Client: The target is the outer membrane transport energization protein TonB from Odoribacteraceae, and the binder is a nanobody. Every structure and binding effect we discuss is computed; none has been measured.

Target sequence: MSLFFLITLIFTFDQVHAIQKDKNIYSQEPYLYLNVDKLPRFKYKNMNVTDYLYSKMEWPNDLDGQFSMIVSFVVTKDGRVDNVKVEKSECDECNKEVIRVLMQMPGWKAGKVDNKNVDVKLYLPISFRLFDSSILPQ

Starting nanobody sequence: QVQLQESGGGLVQAGGSLRLSCAASGNPEGLNIVGWYRQAPGKEREFVAAIFSGGRTKYADSVKGRFTISRDNAKNTVYLQMNSLKPEDTAVYYCASGNIKYWGQGTQVTVSS

A model of the two together, with the target as the first chain:
């Protein structure tokens, strides 16, 4: 319960944190937010993850308005992105592009336990607001 | 951070043409979709045209066949060629990013009859 609340609270910011320290030592599973000393961070040209996704996606036709999704993925100890899954989506036609762009993201810094890089599973809430032929910006 | 600046507005007679420019500076890699919007006095701001990074375009029905949006990625500039202008096209024209994060200050277009 508290673990998911911590993940949800962090989802209101540009970076996502997940920890699960003791279980990962023996299971070869990625660490969850509460179990790491330093969280993975995305560092690329002053962009947050949402900005990067917006800039690199090939956007579907006729998509406008505000859309939210929750994705999960692993930032590996080498700073790569693996195991991307769309957990919830208000834009099912965006899912393949989000996965493609996340898998190709440069600039992730691995999380750490005891000053060593470790694999960390993150849950990332993403919100896009797009306008096209029908929405007036305010 | 991206800054957008419009230019090319002015006064023109009906049937005439204007070309608007939207120059991007700062970190233009953060752009993808760039759109043109317009606001006439007493009216809500409305969509005019958009261009995607891959070159795909969309137009409002009221401007199809008369307006052409294009982009020059080397100059980080998006253009709106407006032909066969009508008094109804009179408005302040704004360029903006598709994620509605960045807006220009606007350029006035006035079409006299």

Counting straight along each chain, the first mutant has one swap in CDR3, S to P at position 97. What does it do?

Consultant: Predicted binding is improved, so P97 joins the incumbent. S97 only grazes the target's Y54, and P97 has no steady contact at all. The benefit appears elsewhere, as the whole pose shifts: the binder's Y37 packs against the target's S133, R45 makes a backbone hydrogen bond to S133, and K58 reaches F131. In exchange, N27 loses its bond to K45's backbone, and I33 and G98 lose their backbone bonds to Y54. Proline's stiffness may favor the new pose, but the contacts cannot prove it.

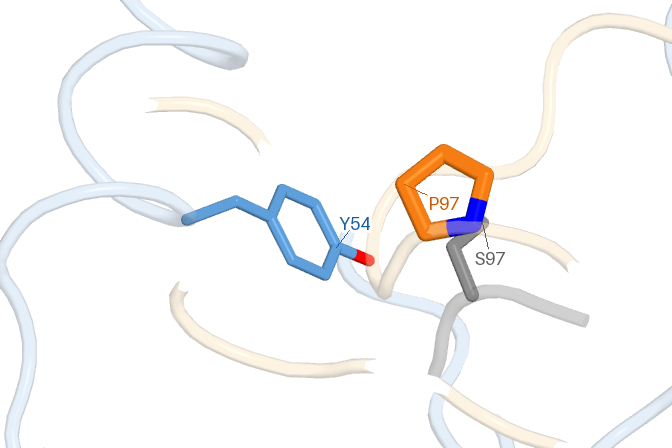
S97P in the binder's CDR3, with the old side chain gray, the new one orange and the target's Y54 blue. Throughout, dashed lines are the polar contacts of just the one model drawn; the description keeps to bonds found in a majority of the models.

Client: Next is CDR2, with F to W at position 52. Does a larger aromatic suit that spot?

Consultant: It is computed to be unfavorable, and F52 stays. Both side chains pack on the target's W59 and F131, so the main contacts survive. The one listed loss is at a distance, where the binder's N27 no longer packs on K45. Tryptophan's extra size may fit less well here, though the contacts explain little of the result.

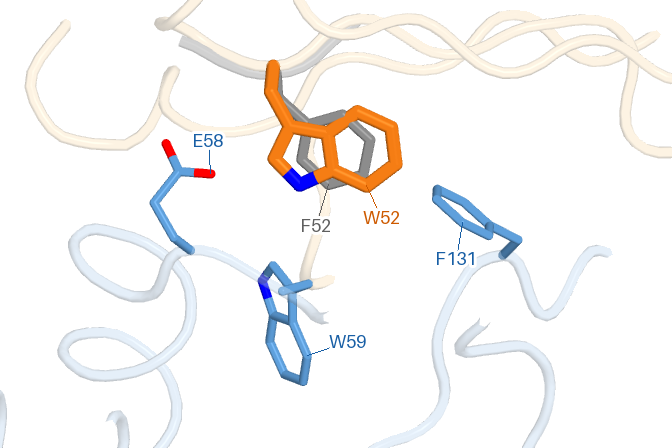
F52W in the binder's CDR2, beside the target's E58, W59 and F131.

Client: Also in CDR2, take A to I at position 50.

Consultant: The predicted effect is strongly negative, and the incumbent keeps A50. That small side chain sits against the target's F131. With I50 the model cannot settle on a reliable placement, so there are no new contacts to read. The likeliest reason is bulk: isoleucine probably needs more room than this spot offers.

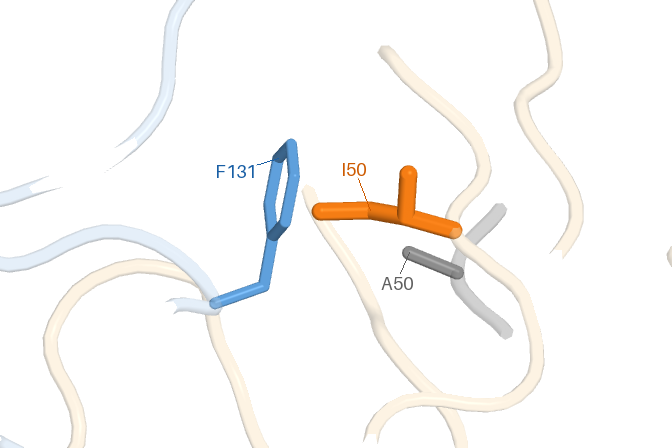
A50I in the binder's CDR2, beside the target's F131.

Client: The next mutant carries two CDR2 swaps, R to W at position 56 and K to H at position 58.

Consultant: Together they are predicted to be highly damaging, and neither is kept. In the incumbent, R56 hydrogen-bonds to W59's backbone and to the target's N61, while K58 forms a salt bridge with D64 and packs on F131. The mutant has no dependable predicted pose. Losing R56's charge and weakening K58's may both matter, but the pair cannot be separated.

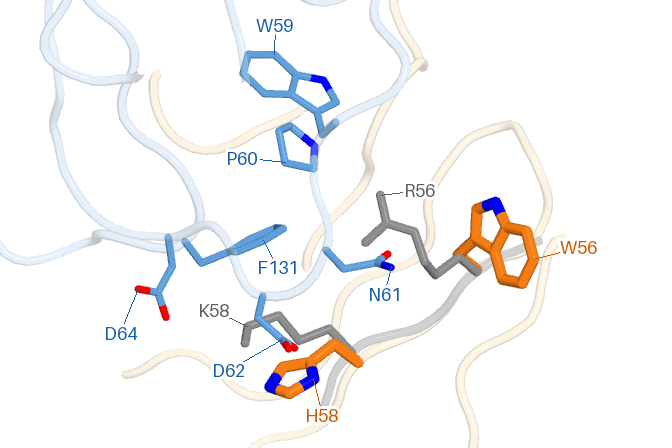
R56W and K58H laid onto the earlier design's pose, with the target's W59, P60, N61, D62, D64 and F131.

Client: What about I to Q at position 33 in CDR1, combined with K to S at position 101 in CDR3?

Consultant: Predicted binding is much weaker, so both swaps are dropped. I33 packs on the target's W59 and F131, and K101 pairs with the acidic D51. Q33 would bring a polar group to a greasy patch, and S101 has no charge to offer D51. Either could be the cause, and no trustworthy pose exists to decide between them.

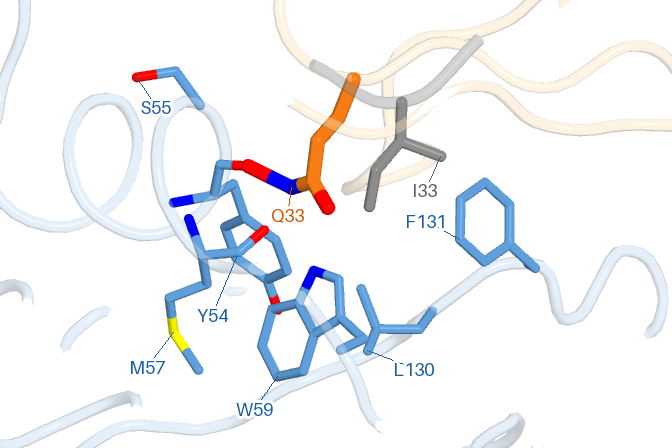
I33Q in the binder's CDR1, beside the target's Y54, S55, M57, W59, L130 and F131.

Client: Now R to M at position 56, along with K to V at position 101.

Consultant: This mutant, too, is predicted to be severely damaging, and the incumbent stands. Both swaps replace a positively charged side chain with a hydrophobic one. M56 cannot replace R56's hydrogen bonds to N61 and W59's backbone, and V101 cannot form a salt bridge with D51. The interface is not confidently modelled, so the blame stays shared.

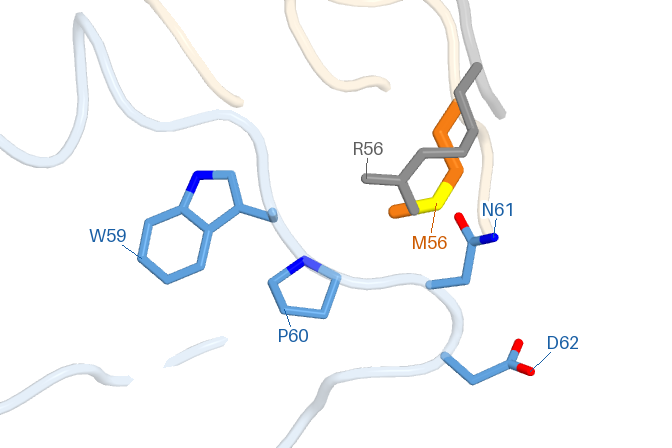
R56M in the binder's CDR2, beside the target's W59, P60, N61 and D62.

Client: Two swaps in different loops come next: G to F at position 30 in CDR1 and N to G at position 99 in CDR3.

Consultant: The pair is predicted to be advantageous, and both swaps enter the incumbent. G30 hardly meets the target, whereas F30 packs on M47 and D51. N99 gives up a hydrogen bond to D51 and packing on Y54, leaving G99 with only a light touch on Y54. Nearby, the binder's Y37 and W103 leave S133; Y37 now packs on L136, and W103 hydrogen-bonds to P137's backbone. F30's new hydrophobic contact plausibly helps, but neither swap is tested alone.

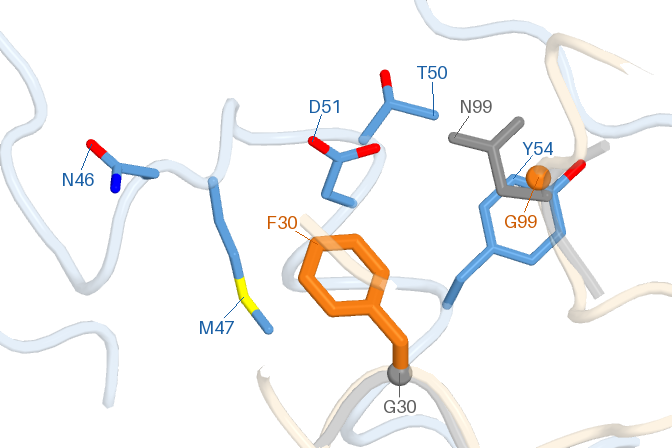
G30F and N99G, beside the target's N46, M47, T50, D51 and Y54.

Client: With those in place, try I to L at position 33 alone.

Consultant: Predicted binding is reduced, and I33 remains. L33 keeps the packing on W59 and F131 and adds Y54. N27 also regains its contacts with K45. Against that, the binder's N32 loses hydrogen bonds to the backbones of Y54 and M57. Those lost bonds may outweigh the added packing.

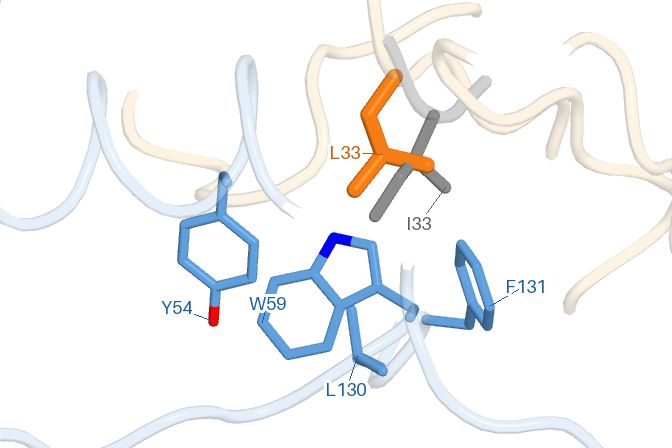
I33L in the binder's CDR1, beside the target's Y54, W59, L130 and F131.

Client: How does N to S at position 32 fare when paired with G to I at position 99?

Consultant: Very poorly: the predicted effect is large and negative, and neither swap is carried forward. N32 hydrogen-bonds to the backbones of the target's Y54 and M57 and packs on S55, while G99 only brushes Y54. The mutant's pose is too uncertain to interpret. S32 may be too short to keep N32's bonds, and I99 may be too bulky, but the test cannot tell which matters.

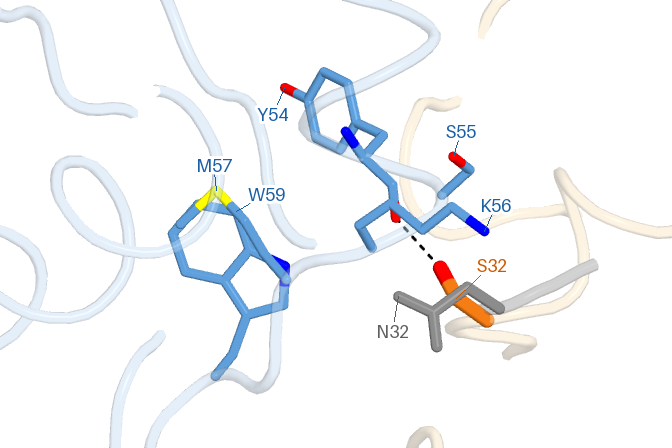
N32S in the binder's CDR1, beside the target's Y54, S55, K56, M57 and W59.

Client: Let's return to I to L at position 33, this time with S to I at position 53 in CDR2.

Consultant: This combination is computed to be favorable, and both swaps join the incumbent. S53 has no steady target contact, while I53 packs on K56 and E58. L33 still covers W59 and F131. N27 regains its hydrogen bond to K45's backbone, and N32 trades its bonds to Y54 and M57 for one to S55's backbone. Since L33 alone is predicted to weaken binding, I53 probably supplies the gain in this setting, though it is never tried without L33.

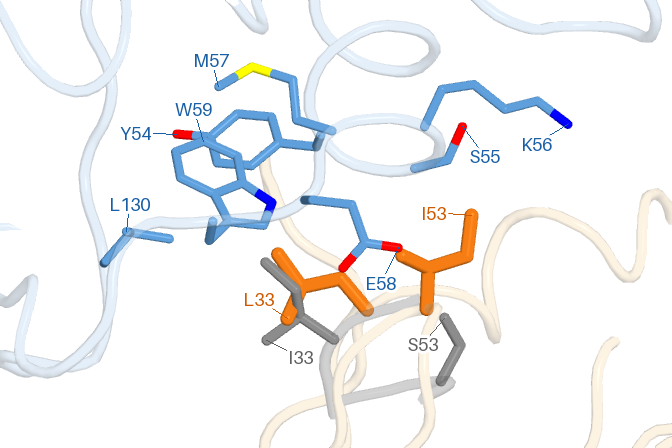
I33L and S53I, beside the target's Y54, S55, K56, M57, E58, W59 and L130.

Client: The following mutant changes R to V at position 56 and K to Y at position 58.

Consultant: Predicted binding drops sharply, so R56 and K58 stay. R56 is still bonded to N61 and W59's backbone, and K58 still joins D64 while packing on F131. Both replacements lack the positive charge, which may be what this edge needs. Once more there is no pose to rely on and no way to split the pair.

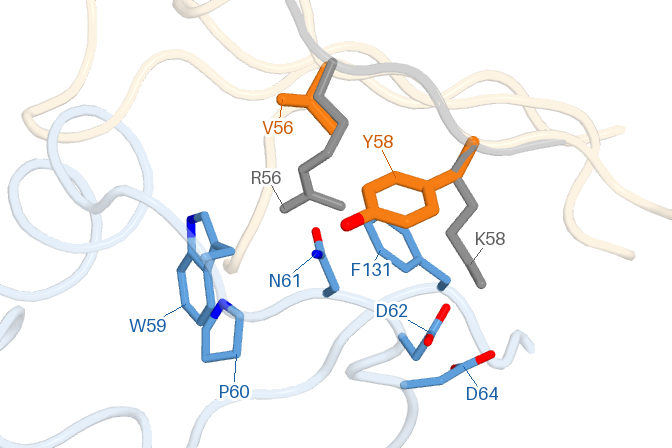
R56V and K58Y laid onto the earlier design's pose, with the target's W59, P60, N61, D62, D64 and F131.

Client: And N to I at position 27 together with F to R at position 52?

Consultant: The two are predicted to be highly unfavorable together, and the incumbent is unchanged. I27 cannot make N27's side-chain hydrogen bond to K45's backbone. R52 puts a charge where F52 packs on the target's W59 and F131, a plausible mismatch. The model offers no firm placement, so the individual effects stay unknown.

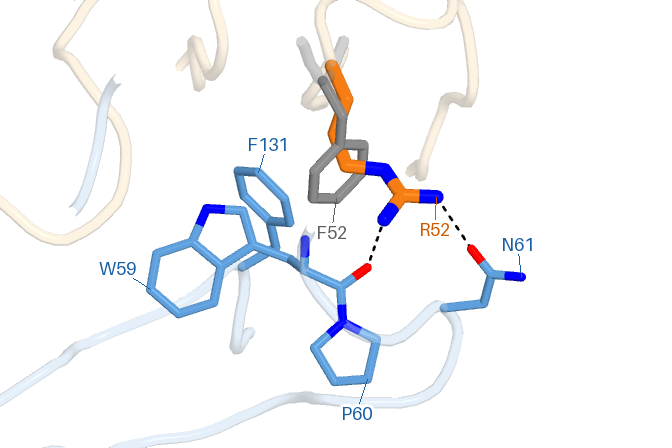
F52R in the binder's CDR2, beside the target's W59, P60, N61 and F131.

Client: Position 27 again, now N to R, with A to G at position 50.

Consultant: Predicted binding is far weaker, and both swaps are rejected. R27 keeps the hydrogen bond to K45's backbone but not the packing, and G50 scarcely meets F131. Meanwhile the binder's E29 loses its contacts with Y44 and its salt bridge to K56. Placing a positive R27 near the target's positive K45 may disturb this corner, but G50 could be equally responsible.

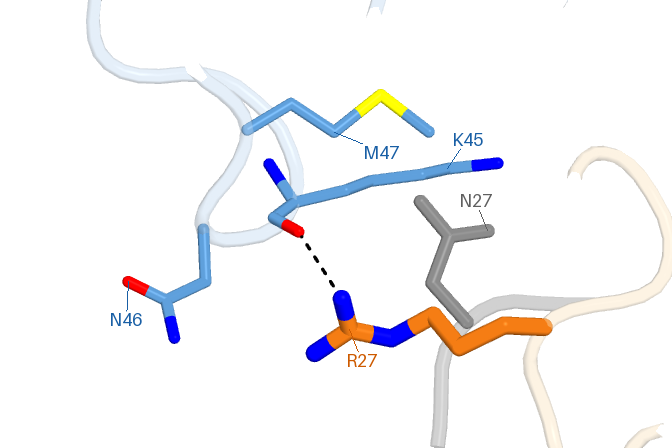
N27R in the binder's CDR1, beside the target's K45, N46 and M47.

Client: What if E becomes A at position 29 and G becomes S at position 99?

Consultant: That mutant is predicted to be strongly damaging, so E29 and G99 remain. A29 loses the salt bridges to K45 and K56 and the hydrogen bond to Y44, keeping only some packing on M47. S99 gains a hydrogen bond to D51 and packing on Y54, yet the total is still much worse. Loss of E29's negative charge is the likelier cause, though not an isolated one.

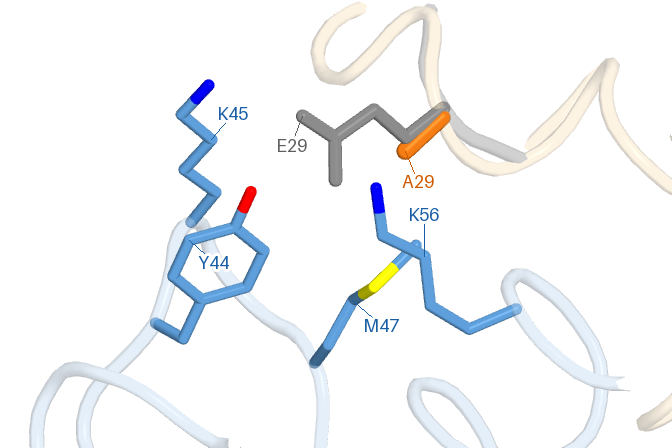
E29A in the binder's CDR1, beside the target's Y44, K45, M47 and K56.

Client: Consider F to L at position 30 with I to G at position 100 in CDR3.

Consultant: The predicted effect is heavily negative, and neither is adopted. L30 still packs on M47 but leaves D51, while G100 loses I100's packing on P137. The binder's L33 also comes away from F131. Less hydrophobic surface at both positions fits the result, without showing which swap costs more.

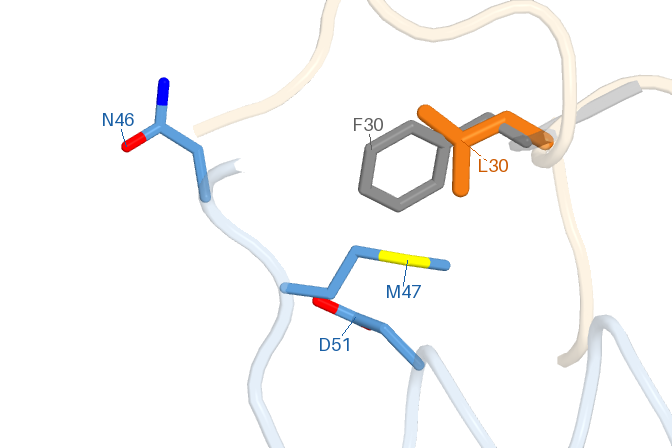
F30L in the binder's CDR1, beside the target's N46, M47 and D51.

Client: A single CDR3 swap now: G to F at position 98.

Consultant: It is predicted to be very damaging, even though F98 packs on Y54, L130 and F131, where G98 barely registers. Other contacts give way: L33 and Y37 both leave F131, and W103 loses its hydrogen bond to P137's backbone. The large ring probably displaces its neighbors. G98 stays.

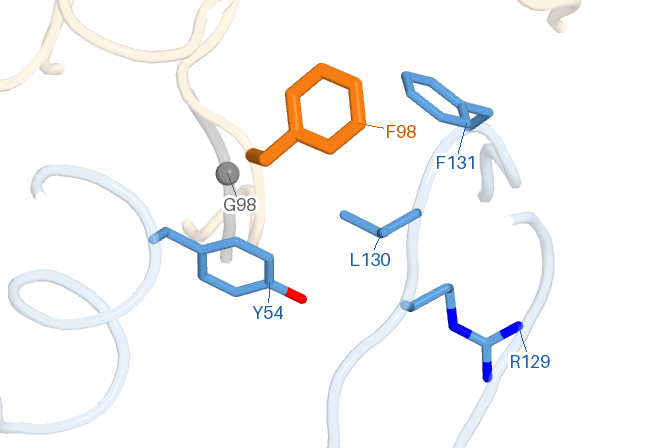
G98F in the binder's CDR3, beside the target's Y54, R129, L130 and F131.

Client: And L to F at position 33?

Consultant: Predicted binding is essentially unchanged, so the swap is tolerated but not carried forward. F33 keeps W59 and F131 and adds Y54 and L130. K101 regains its salt bridge with D51, but K58 loses its own with D64. These gains and losses may roughly cancel.

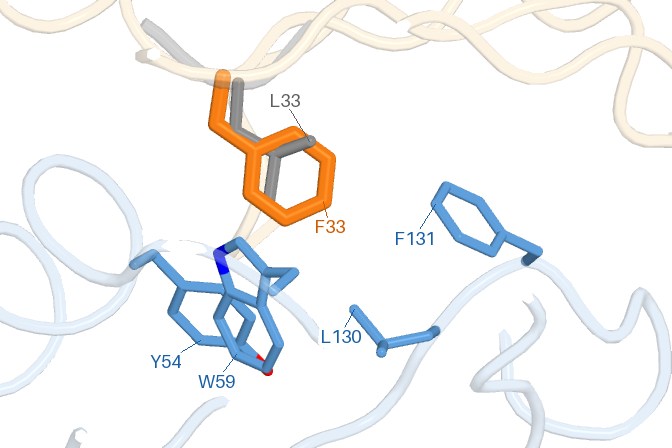
L33F in the binder's CDR1, beside the target's Y54, W59, L130 and F131.

Client: Which design finishes best?

Consultant: The incumbent with P97, F30, G99, L33 and I53 does, and its predicted binding is far stronger than the starting design's.

Final nanobody sequence: QVQLQESGGGLVQAGGSLRLSCAASGNPEFLNLVGWYRQAPGKEREFVAAIFIGGRTKYADSVKGRFTISRDNAKNTVYLQMNSLKPEDTAVYYCAPGGIKYWGQGTQVTVSS

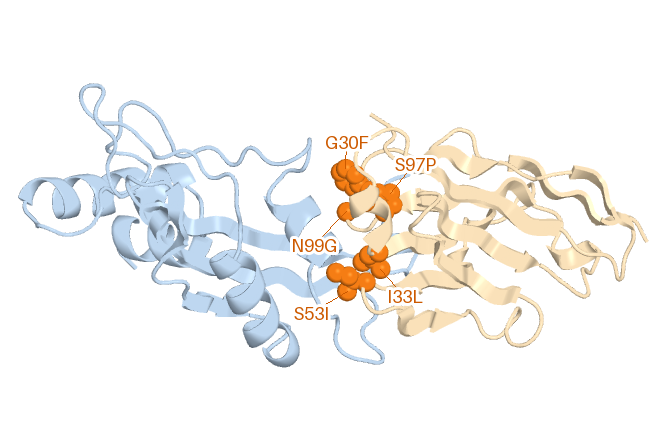
The whole final complex, with the target pale blue, the binder pale orange and the side chains that differ from the start as orange spheres.

Client: So what does this target want from a binder?

Consultant: The predictions favor a hydrophobic center with charged and polar contacts around it. At the center, F52 and a hydrophobic residue at 33 cover the target's W59 and F131. L33 and F33 score alike in the final setting, but I to L is unfavorable before I53 arrives. Position 50 favors alanine: isoleucine alone is predicted to be very damaging, and glycine fails alongside R27. F30 on M47, I53 on K56 and E58, and I100 on P137 extend the packing, though their separate contributions are not settled.

Around that center, keep E29 for the target's K45 and K56, R56 for N61 and W59's backbone, and K58 for D64. N27 and N32 supply side-chain hydrogen bonds to the target's backbone. Swaps at these five positions always come in pairs, so the support for each is suggestive. K101 is less clear: its losses are also paired, and its bond to D51 is absent from the final interface.

In CDR3, P97 is predicted to help on its own, and G98 should stay small. G99 works with F30, but its own effect is unknown. Above all, avoid bulk at 50 and 98, and be wary of polar or charged side chains facing W59 and F131. A new contact is no guarantee of stronger predicted binding if it costs the neighbors theirs.